# Fitting a nanobody to RimI

An aspartate on a helix of RimI, the bacterial enzyme that acetylates ribosomal protein S18, points its charged side chain toward our nanobody. Beside it lie aromatic residues and a largely hydrophobic pocket.

Target sequence: MGFTVRIAVAGDYEAVAKIMYQVQKLHVDWRPDIYQDNPYFFDEDYYSFLLDKGSMYVAETEGKVVGVLGIDRRHIENPAQVTRDVIFIDSMAVDAEYRGKGIGHLFFDKVKAIKEEEGLDGIELQVNARNAAAREMYRKCGFTEKSINMELL

Starting nanobody: QVQLVESGGGLVQAGDSLTLSCAASGRTSDVLKLGWFRQHPGKEREFVASIIVSRGTTYYADSVKGRFTISRDDVKNMVYLQMNSLKPEDTAVYYCAALGYSPSLFRPQPTYYWGQGTQVTVSS

Structure prediction before any mutation:
Amino acid sequence: MGFTVRIAVAGDYEAVAKIMYQVQKLHVDWRPDIYQDNPYFFDEDYYSFLLDKGSMYVAETEGKVVGVLGIDRRHIENPAQVTRDVIFIDSMAVDAEYRGKGIGHLFFDKVKAIKEEEGLDGIELQVNARNAAAREMYRKCGFTEKSINMELL
Amino acid sequence: QVQLVESGGGLVQAGDSLTLSCAASGRTSDVLKLGWFRQHPGKEREFVASIIVSRGTTYYADSVKGRFTISRDDVKNMVYLQMNSLKPEDTAVYYCAALGYSPSLFRPQPTYYWGQGTQVTVSS
Repeated sequence: MGFTVRIAVAGDYEAVAKIMYQVQKLHVDWRPDIYQDNPYFFDEDYYSFLLDKGSMYVAETEGKVVGVLGIDRRHIENPAQVTRDVIFIDSMAVDAEYRGKGIGHLFFDKVKAIKEEEGLDGIELQVNARNAAAREMYRKCGFTEKSINMELL
Repeated sequence: QVQLVESGGGLVQAGDSLTLSCAASGRTSDVLKLGWFRQHPGKEREFVASIIVSRGTTYYADSVKGRFTISRDDVKNMVYLQMNSLKPEDTAVYYCAALGYSPSLFRPQPTYYWGQGTQVTVSS
């Protein structure tokens, strides 16, 4: 215990960028045909743009930022589908040294609170097929598969 | 979608000043930066100046540093290019441009928006 979740601020950039690059390196390790090792993909201008949207949260302990949660509120309305409002979890990333300490569950608690407070219909996400740890965590949290993207190379 | 409409182009003499304006409308909350490009006859568009919407940070091509100033009025959703000490080499069609993103921590594919262009002609 000793972690809190709060809205991200400008001063969080360095810590958030470090965490995002850790995750980018994992993606490069799994799929170098898709992801490139570019330490500058998450620059300050882009961070400032995301801050302006007001949908990015951090987890911190003793003044240190150790996790990042990005969400996107989506309204689905078209002739073929039931109208609904959902939260899409764009990213849930935890500093490598702080993984397995329950930060993911704190982020899920935050998203569930937003869903209930705003009367939304559900929570959705997309997870890399090779990320077995994240897939198992989501299953334990009650997620079920909505759809599967497949490829032929 | 984002719409961009330029104004303020024209014919001026070397050494004169001119201010270009660009009105942005539509889904402007998704815009990361606004800027200006120019296209000389027979050449590709080249970068002139840009401003980061959320931070106000500005960037300039070397050829215009110290002579051109980009600024923004966020209440009116206007971006301006103040062009001082104009040279015949500055003659071009000037395009307002916007670069936008769907918000994602893993930086998705950008969307580029362009205005129709406004002619600036600098006579010697």

That aspartate is RimI's D45, and it faces the nanobody's CDR2 loop. CDR1 meets target Y46, F49 and K53, while CDR3 places its L105 and F106 in the pocket around target M20. Numbering is sequential, not by an antibody scheme, and all mutations are in the nanobody. Every structure and binding effect here is computed, not measured.

Each step modifies the reference, meaning the best design so far.

## Step 1

Problem: What do L32→Y in CDR1 and I52→H, S54→G and T57→H in CDR2 do?

Solution: They are predicted to diminish binding sharply. In the reference, L32 rests against target Y46 and F49, I52 against target D45, and S54 hydrogen-bonds to target S48. The variant has no reliable pose, so crowding and the lost hydroxyl are only possible causes.

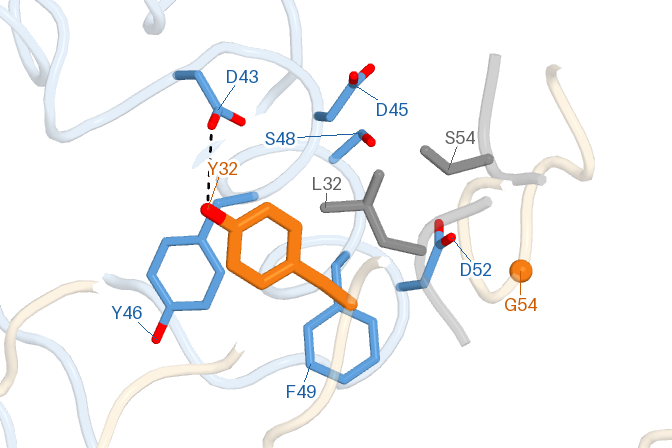
L32→Y and S54→G near target Y46, S48 and F49, with old side chains gray, new ones orange and target residues blue. Only one of the repeated predictions is pictured each time, with dashes for its possible hydrogen bonds; the text goes by what most predictions agree on, which may be fewer bonds.

## Step 2

Problem: How does CDR3 respond to S104→P, L105→I and P108→R?

Solution: Predicted binding diminishes greatly, and no convincing complex forms. S104 hydrogen-bonds to target Y46 and D90 in the reference. Proline has neither a hydroxyl nor a backbone NH, but this step alone cannot assign blame.

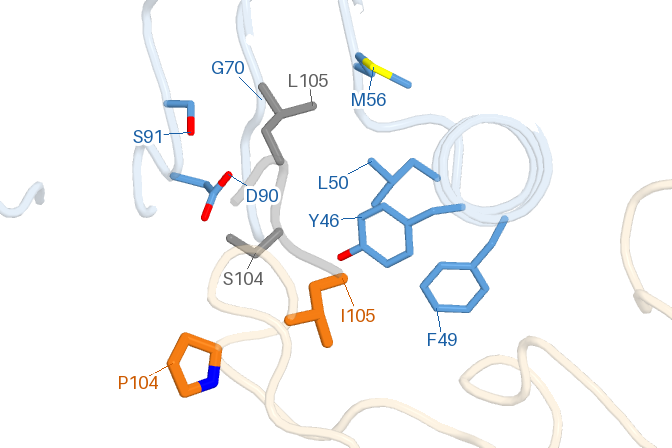
L105→I and S104→P overlaid on the earlier pose, near target Y46, M56 and D90.

## Step 3

Problem: What about just L105→I and P108→R?

Solution: The pair is predicted to boost binding and enters the reference. I105 keeps leucine's contacts with target M20, F42, M56 and D90, trading target V68, G70 and S91 for F41. Where P108 only grazed target Y46, R108 lies against it and hydrogen-bonds to the target's F41 backbone. The neighboring R107 switches its salt bridge from target D43 to D90.

The comparison singles out S104→P as the liability in step 2, perhaps because that loop cannot accommodate it.

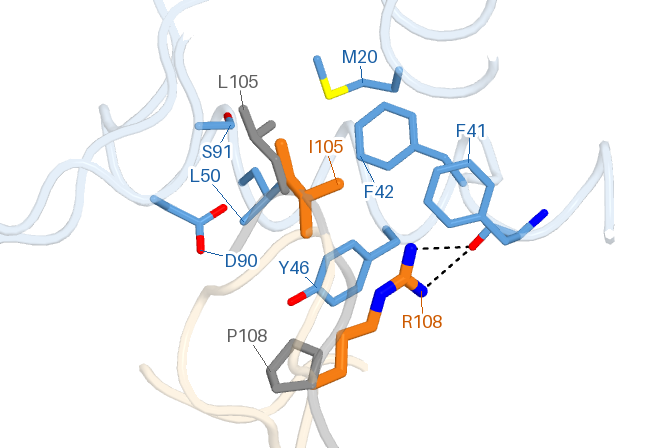
L105→I and P108→R with target M20, F41, F42 and Y46.

## Step 4

Problem: What follows from S54→D in CDR2 and I105→M in CDR3?

Solution: Modelled binding is much diminished, with no dependable pose. Aspartate at 54 could repel the target's nearby D52, and flexible methionine may fit the pocket less well than branched isoleucine.

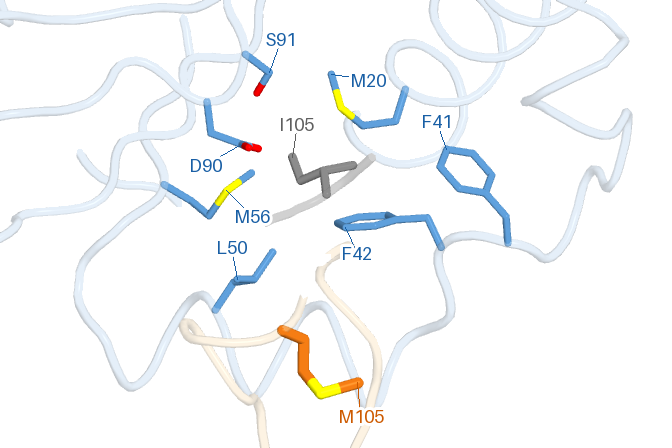
I105→M overlaid on the earlier pose, among target M20, F41, F42 and M56.

## Step 5

Problem: What does D30→N do in CDR1?

Solution: Predicted binding is essentially unchanged, so the reference stays. A salt bridge to target K53 becomes a hydrogen bond, suggesting that a neutral polar partner serves this lysine about as well.

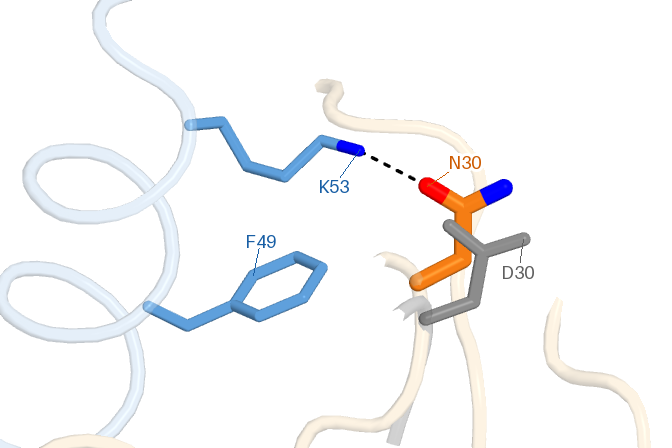
D30→N beside target F49 and K53.

## Step 6

Problem: How do D30→N, V31→T and K33→Y in CDR1 fare with I52→S in CDR2?

Solution: Together they boost predicted binding, and all are kept. K33 had no steady contact, whereas Y33 leans on target D45. S52 retains isoleucine's contact with that aspartate and adds a hydrogen bond, and the nanobody's T57 now bonds to it too. S54 shifts a hydrogen bond from target S48 to D52.

N30 bonds to target K53, and T31, like valine, only brushes target F49. Surrounding the carboxylate with hydroxyls plausibly helps, though no mutation can claim the gain alone.

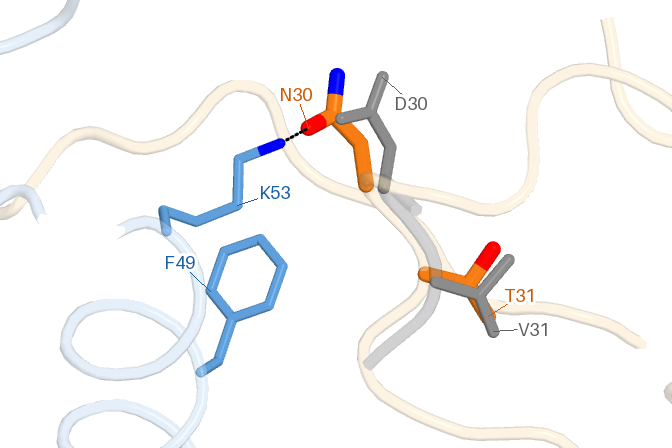
D30→N and V31→T beside target F49 and K53.

## Step 7

Problem: What happens with S29→D in CDR1 plus G100→S, S104→G and I105→M in CDR3?

Solution: Binding is predicted to diminish steeply, and the variant cannot be placed reliably. Positions 29 and 100 had little contact to lose. That points tentatively to removing the S104 hydroxyl, which bonded to target D90, or to putting methionine in the pocket again.

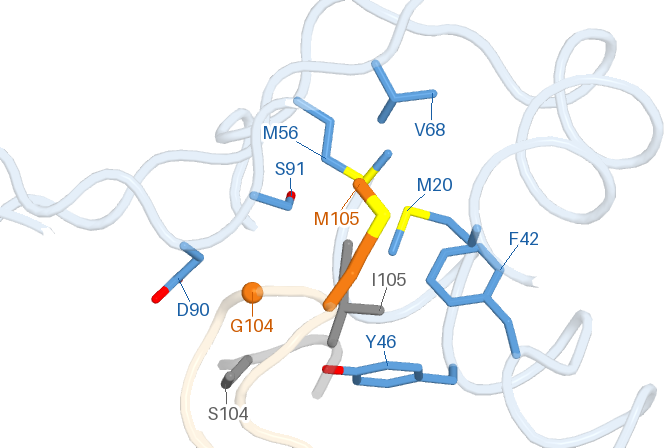
I105→M and S104→G near target M20, F42, Y46 and D90.

## Step 8

Problem: What comes of S52→H in CDR2 with S104→N, I105→S and F106→Q in CDR3?

Solution: The set greatly diminishes predicted binding and leaves the pose uncertain. In the reference, I105 and F106 nestle against target M20 and F41, a nonpolar surface that serine and glutamine would probably cover poorly. Histidine may also crowd target D45.

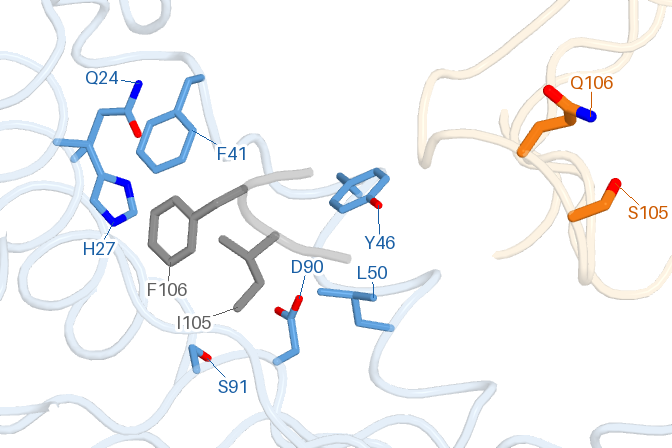
F106→Q and I105→S overlaid on the earlier pose, near target Q24, H27, F41 and L50.

## Step 9

Problem: What is the effect of P103→G in CDR3?

Solution: It is predicted to boost binding and is carried forward. Proline lay against target K53, while glycine only skims target R74 and D90. Along the loop, S104 loses its hydrogen bonds, I105 exchanges target M56 for packing against Y46 and D90, and R107 reaches target Y35. Glycine's backbone freedom seems to let its neighbors settle differently.

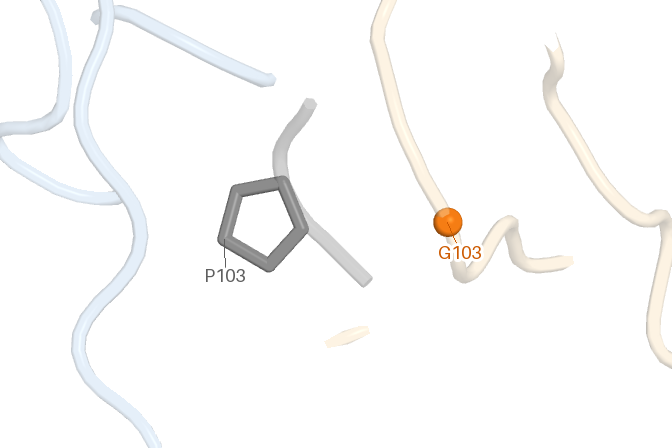
P103→G, with the old binder overlaid on the new pose.

## Step 10

Problem: How does CDR2 take S52→Y?

Solution: Computed binding diminishes sharply, with no trustworthy pose. Serine hydrogen-bonds to target D45 at close range. Tyrosine also carries a hydroxyl, but at the end of a large ring that probably has no room here.

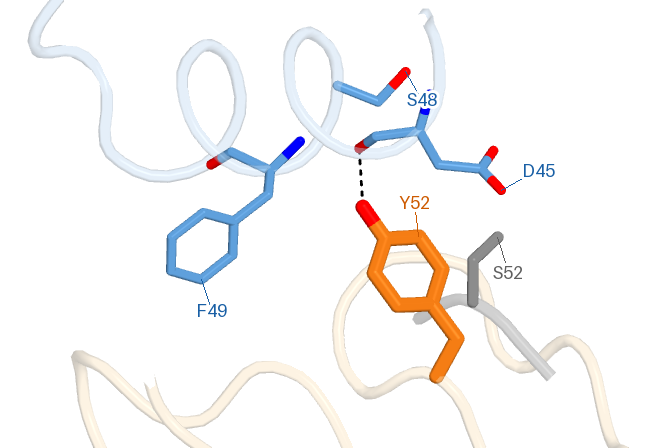
S52→Y near target D45, S48 and F49.

## Step 11

Problem: What if T31→V and L32→A in CDR1 accompany S52→Y and R55→K in CDR2?

Solution: Predicted binding is greatly diminished, and no clear pose emerges. Tyrosine at 52 may be explanation enough. Alanine could also forfeit leucine's packing against target D45, Y46 and F49, and lysine may not reproduce arginine's salt bridges to target E44 and D45.

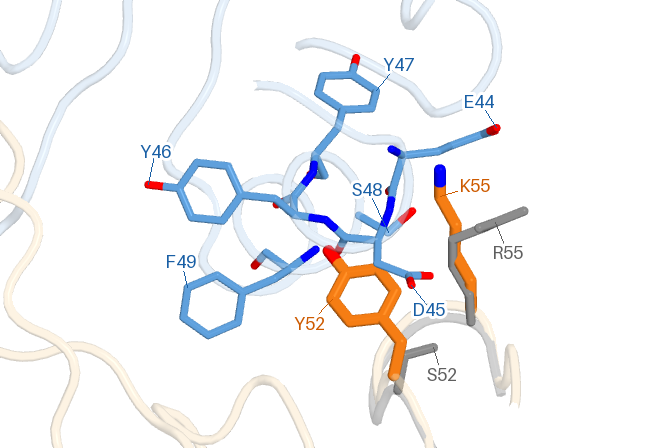
R55→K and S52→Y overlaid on the earlier pose, near target E44, D45 and S48.

## Step 12

Problem: Where do S29→D and L32→I in CDR1, with P110→E in CDR3, lead?

Solution: They boost modelled binding and join the reference. I32 keeps target Y46 and F49 but leaves D45. Elsewhere, Y101 gains packing against target F49 and R108 against target F41, while T57 loses its bond to target D45. Position 29 remains marginal and 110 makes no steady contact, so the contacts do not clearly explain the gain.

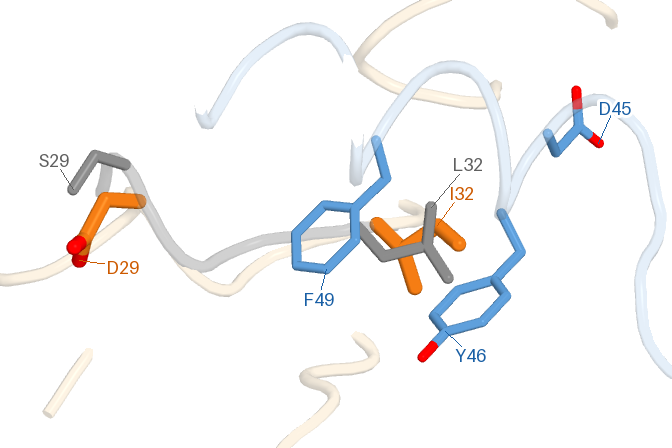
L32→I and S29→D with target D45, Y46 and F49.

## Step 13

Problem: What do G100→S, S102→T, S104→P and Q109→V do to CDR3?

Solution: They are predicted to boost binding, making a new reference. Contacts offer no explanation: P104 only grazes target D90, much as serine did, the others make no steady contact, and some packing is lost, including I32 against target Y46.

Loop shape may matter instead. Unlike in step 2, proline now follows a glycine and replaces a serine that has already lost its hydrogen bonds to RimI.

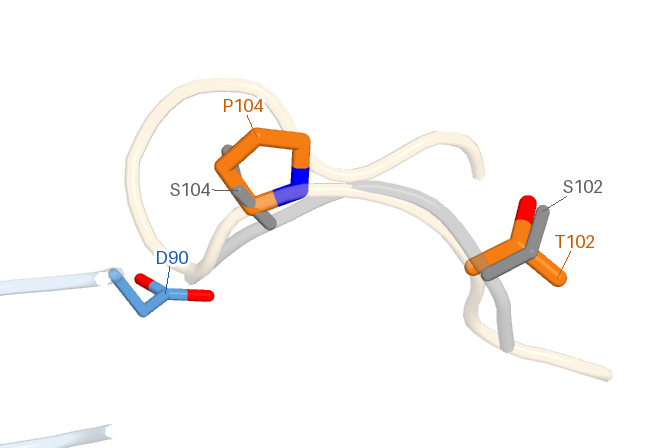
S104→P and S102→T with target D90.

## Step 14

Problem: How about Y59→I in CDR2 with I105→E, R107→F and R108→W in CDR3?

Solution: Expected binding diminishes heavily, without a credible pose. The mutations remove side chains from positions that hydrogen-bond to RimI: Y59 to target D45, R107 to target Q126 and R108 to the target's F41 backbone. Glutamate at 105 would also put a charge in the hydrophobic pocket beside target D90, which is probably costly.

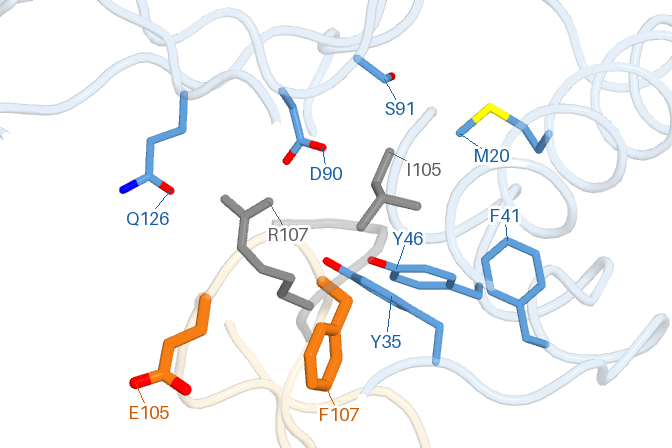
I105→E and R107→F overlaid on the earlier pose, near target M20, Y35, D90 and Q126.

## Step 15

Problem: What results from I32→L, S54→N, Y59→V and F106→L, spread across the three loops?

Solution: They are predicted to diminish binding greatly. V59 loses tyrosine's hold on target D45, and Y33 loses its hydrogen bond there too. L106 keeps target Q24, H27 and F41 but misses M20 and V23, which phenylalanine reached. These losses may be decisive, since L32 adds contacts and N54 still bonds to target D52, though no longer to the target's F49 backbone.

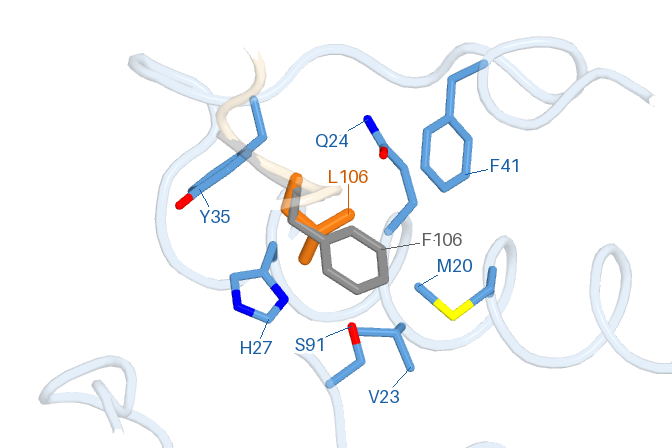
F106→L among target M20, V23, Q24, H27 and F41.

## Step 16

Problem: How do N30→V, R55→M and I105→L, one per loop, perform?

Solution: Predicted binding is far lower, and the pose is unresolved. Valine cannot replace asparagine's hydrogen bond to target K53, nor methionine arginine's salt bridges to target E44 and D45. Leucine occupied the pocket at the start, so the polar losses seem likelier causes.

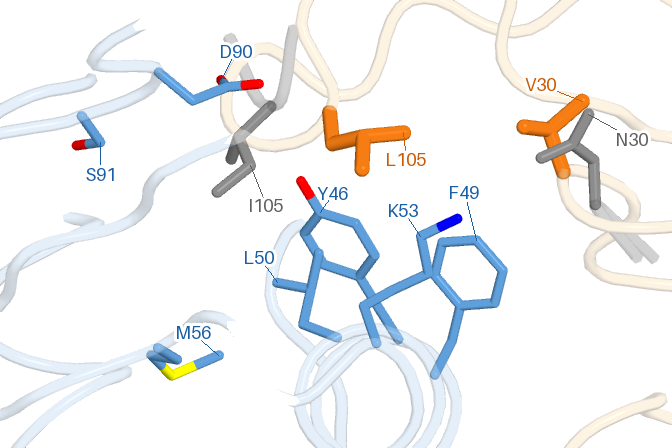
I105→L and N30→V near target Y46, L50, K53 and D90.

## Step 17

Problem: What happens with Y33→D in CDR1, R55→I and T57→N in CDR2, and F106→Q in CDR3?

Solution: The combination strongly diminishes computed binding and yields no settled pose. Aspartate replaces a hydrogen-bond donor to target D45 with a like charge, just as R55's positive charge disappears. Repulsion is plausible, as is poorer pocket filling without the F106 ring.

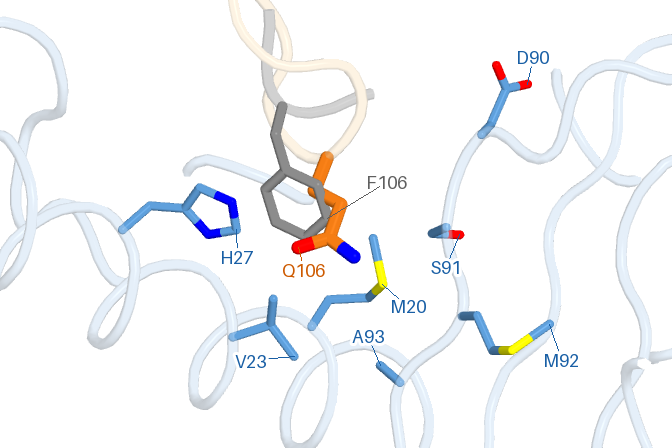
F106→Q near target M20, V23 and H27.

## Step 18

Problem: What do I32→L in CDR1 and P104→R in CDR3 bring?

Solution: They are predicted to diminish binding sharply. Where proline hardly met RimI, R104 forms a salt bridge with target D90, bonds to Q126 and lies against F88. L32 adds contact with target D45, and D29 replaces N30 as the partner of target K53.

However, I105 loses target M20 and R55 its salt bridge to target E44. The new contacts may come at the expense of a better overall fit.

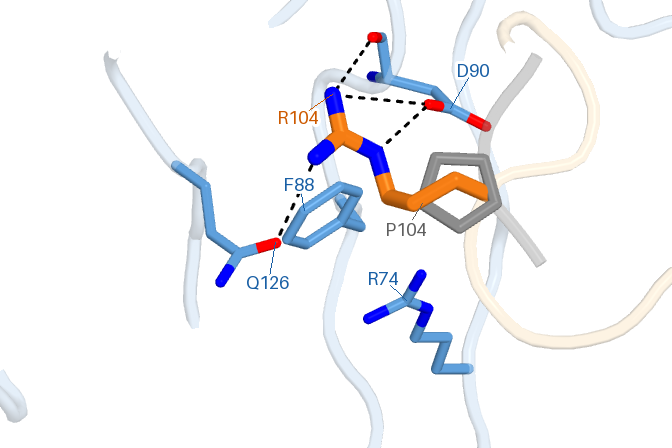
P104→R with target R74, F88, D90 and Q126.

## What RimI wants from a binder

The best design comes from step 13 and is predicted to bind far better than the start. It carries S29→D, D30→N, V31→T, L32→I, K33→Y, I52→S, G100→S, S102→T, P103→G, S104→P, L105→I, P108→R, Q109→V and P110→E.

Final sequence: QVQLVESGGGLVQAGDSLTLSCAASGRTDNTIYLGWFRQHPGKEREFVASISVSRGTTYYADSVKGRFTISRDDVKNMVYLQMNSLKPEDTAVYYCAALSYTGPIFRRVETYYWGQGTQVTVSS

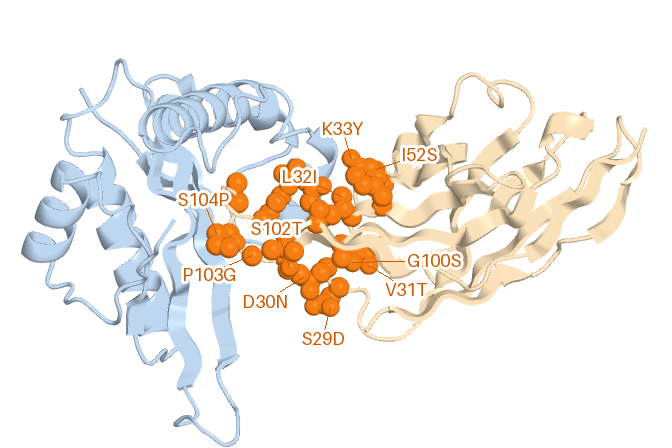
The final complex, with RimI pale blue, the nanobody pale orange and side chains that differ from the start as orange spheres.

Around target D45, the predictions favor hydroxyls and positive charge: nanobody Y33, a small S52, Y59 and R55, which also pairs with target E44. Nearby, they favor S54 bonding to target D52, an aliphatic I32 against target F49, and asparagine or aspartate at 30 for target K53.

In the pocket around target M20, they favor branched I105 and aromatic F106, with R107 and R108 hydrogen-bonding alongside. A flexible G103 suits this loop, and proline at 104 is accepted only in the later background that includes it.

The predictions argue against bulk at 52 and, less firmly because the mutations came in groups, against methionine at 105, polar residues at 105 or 106, arginine at 104, and replacing R55 or Y59. They favor preserving the pocket fit and the network around target D45 over simply adding contacts.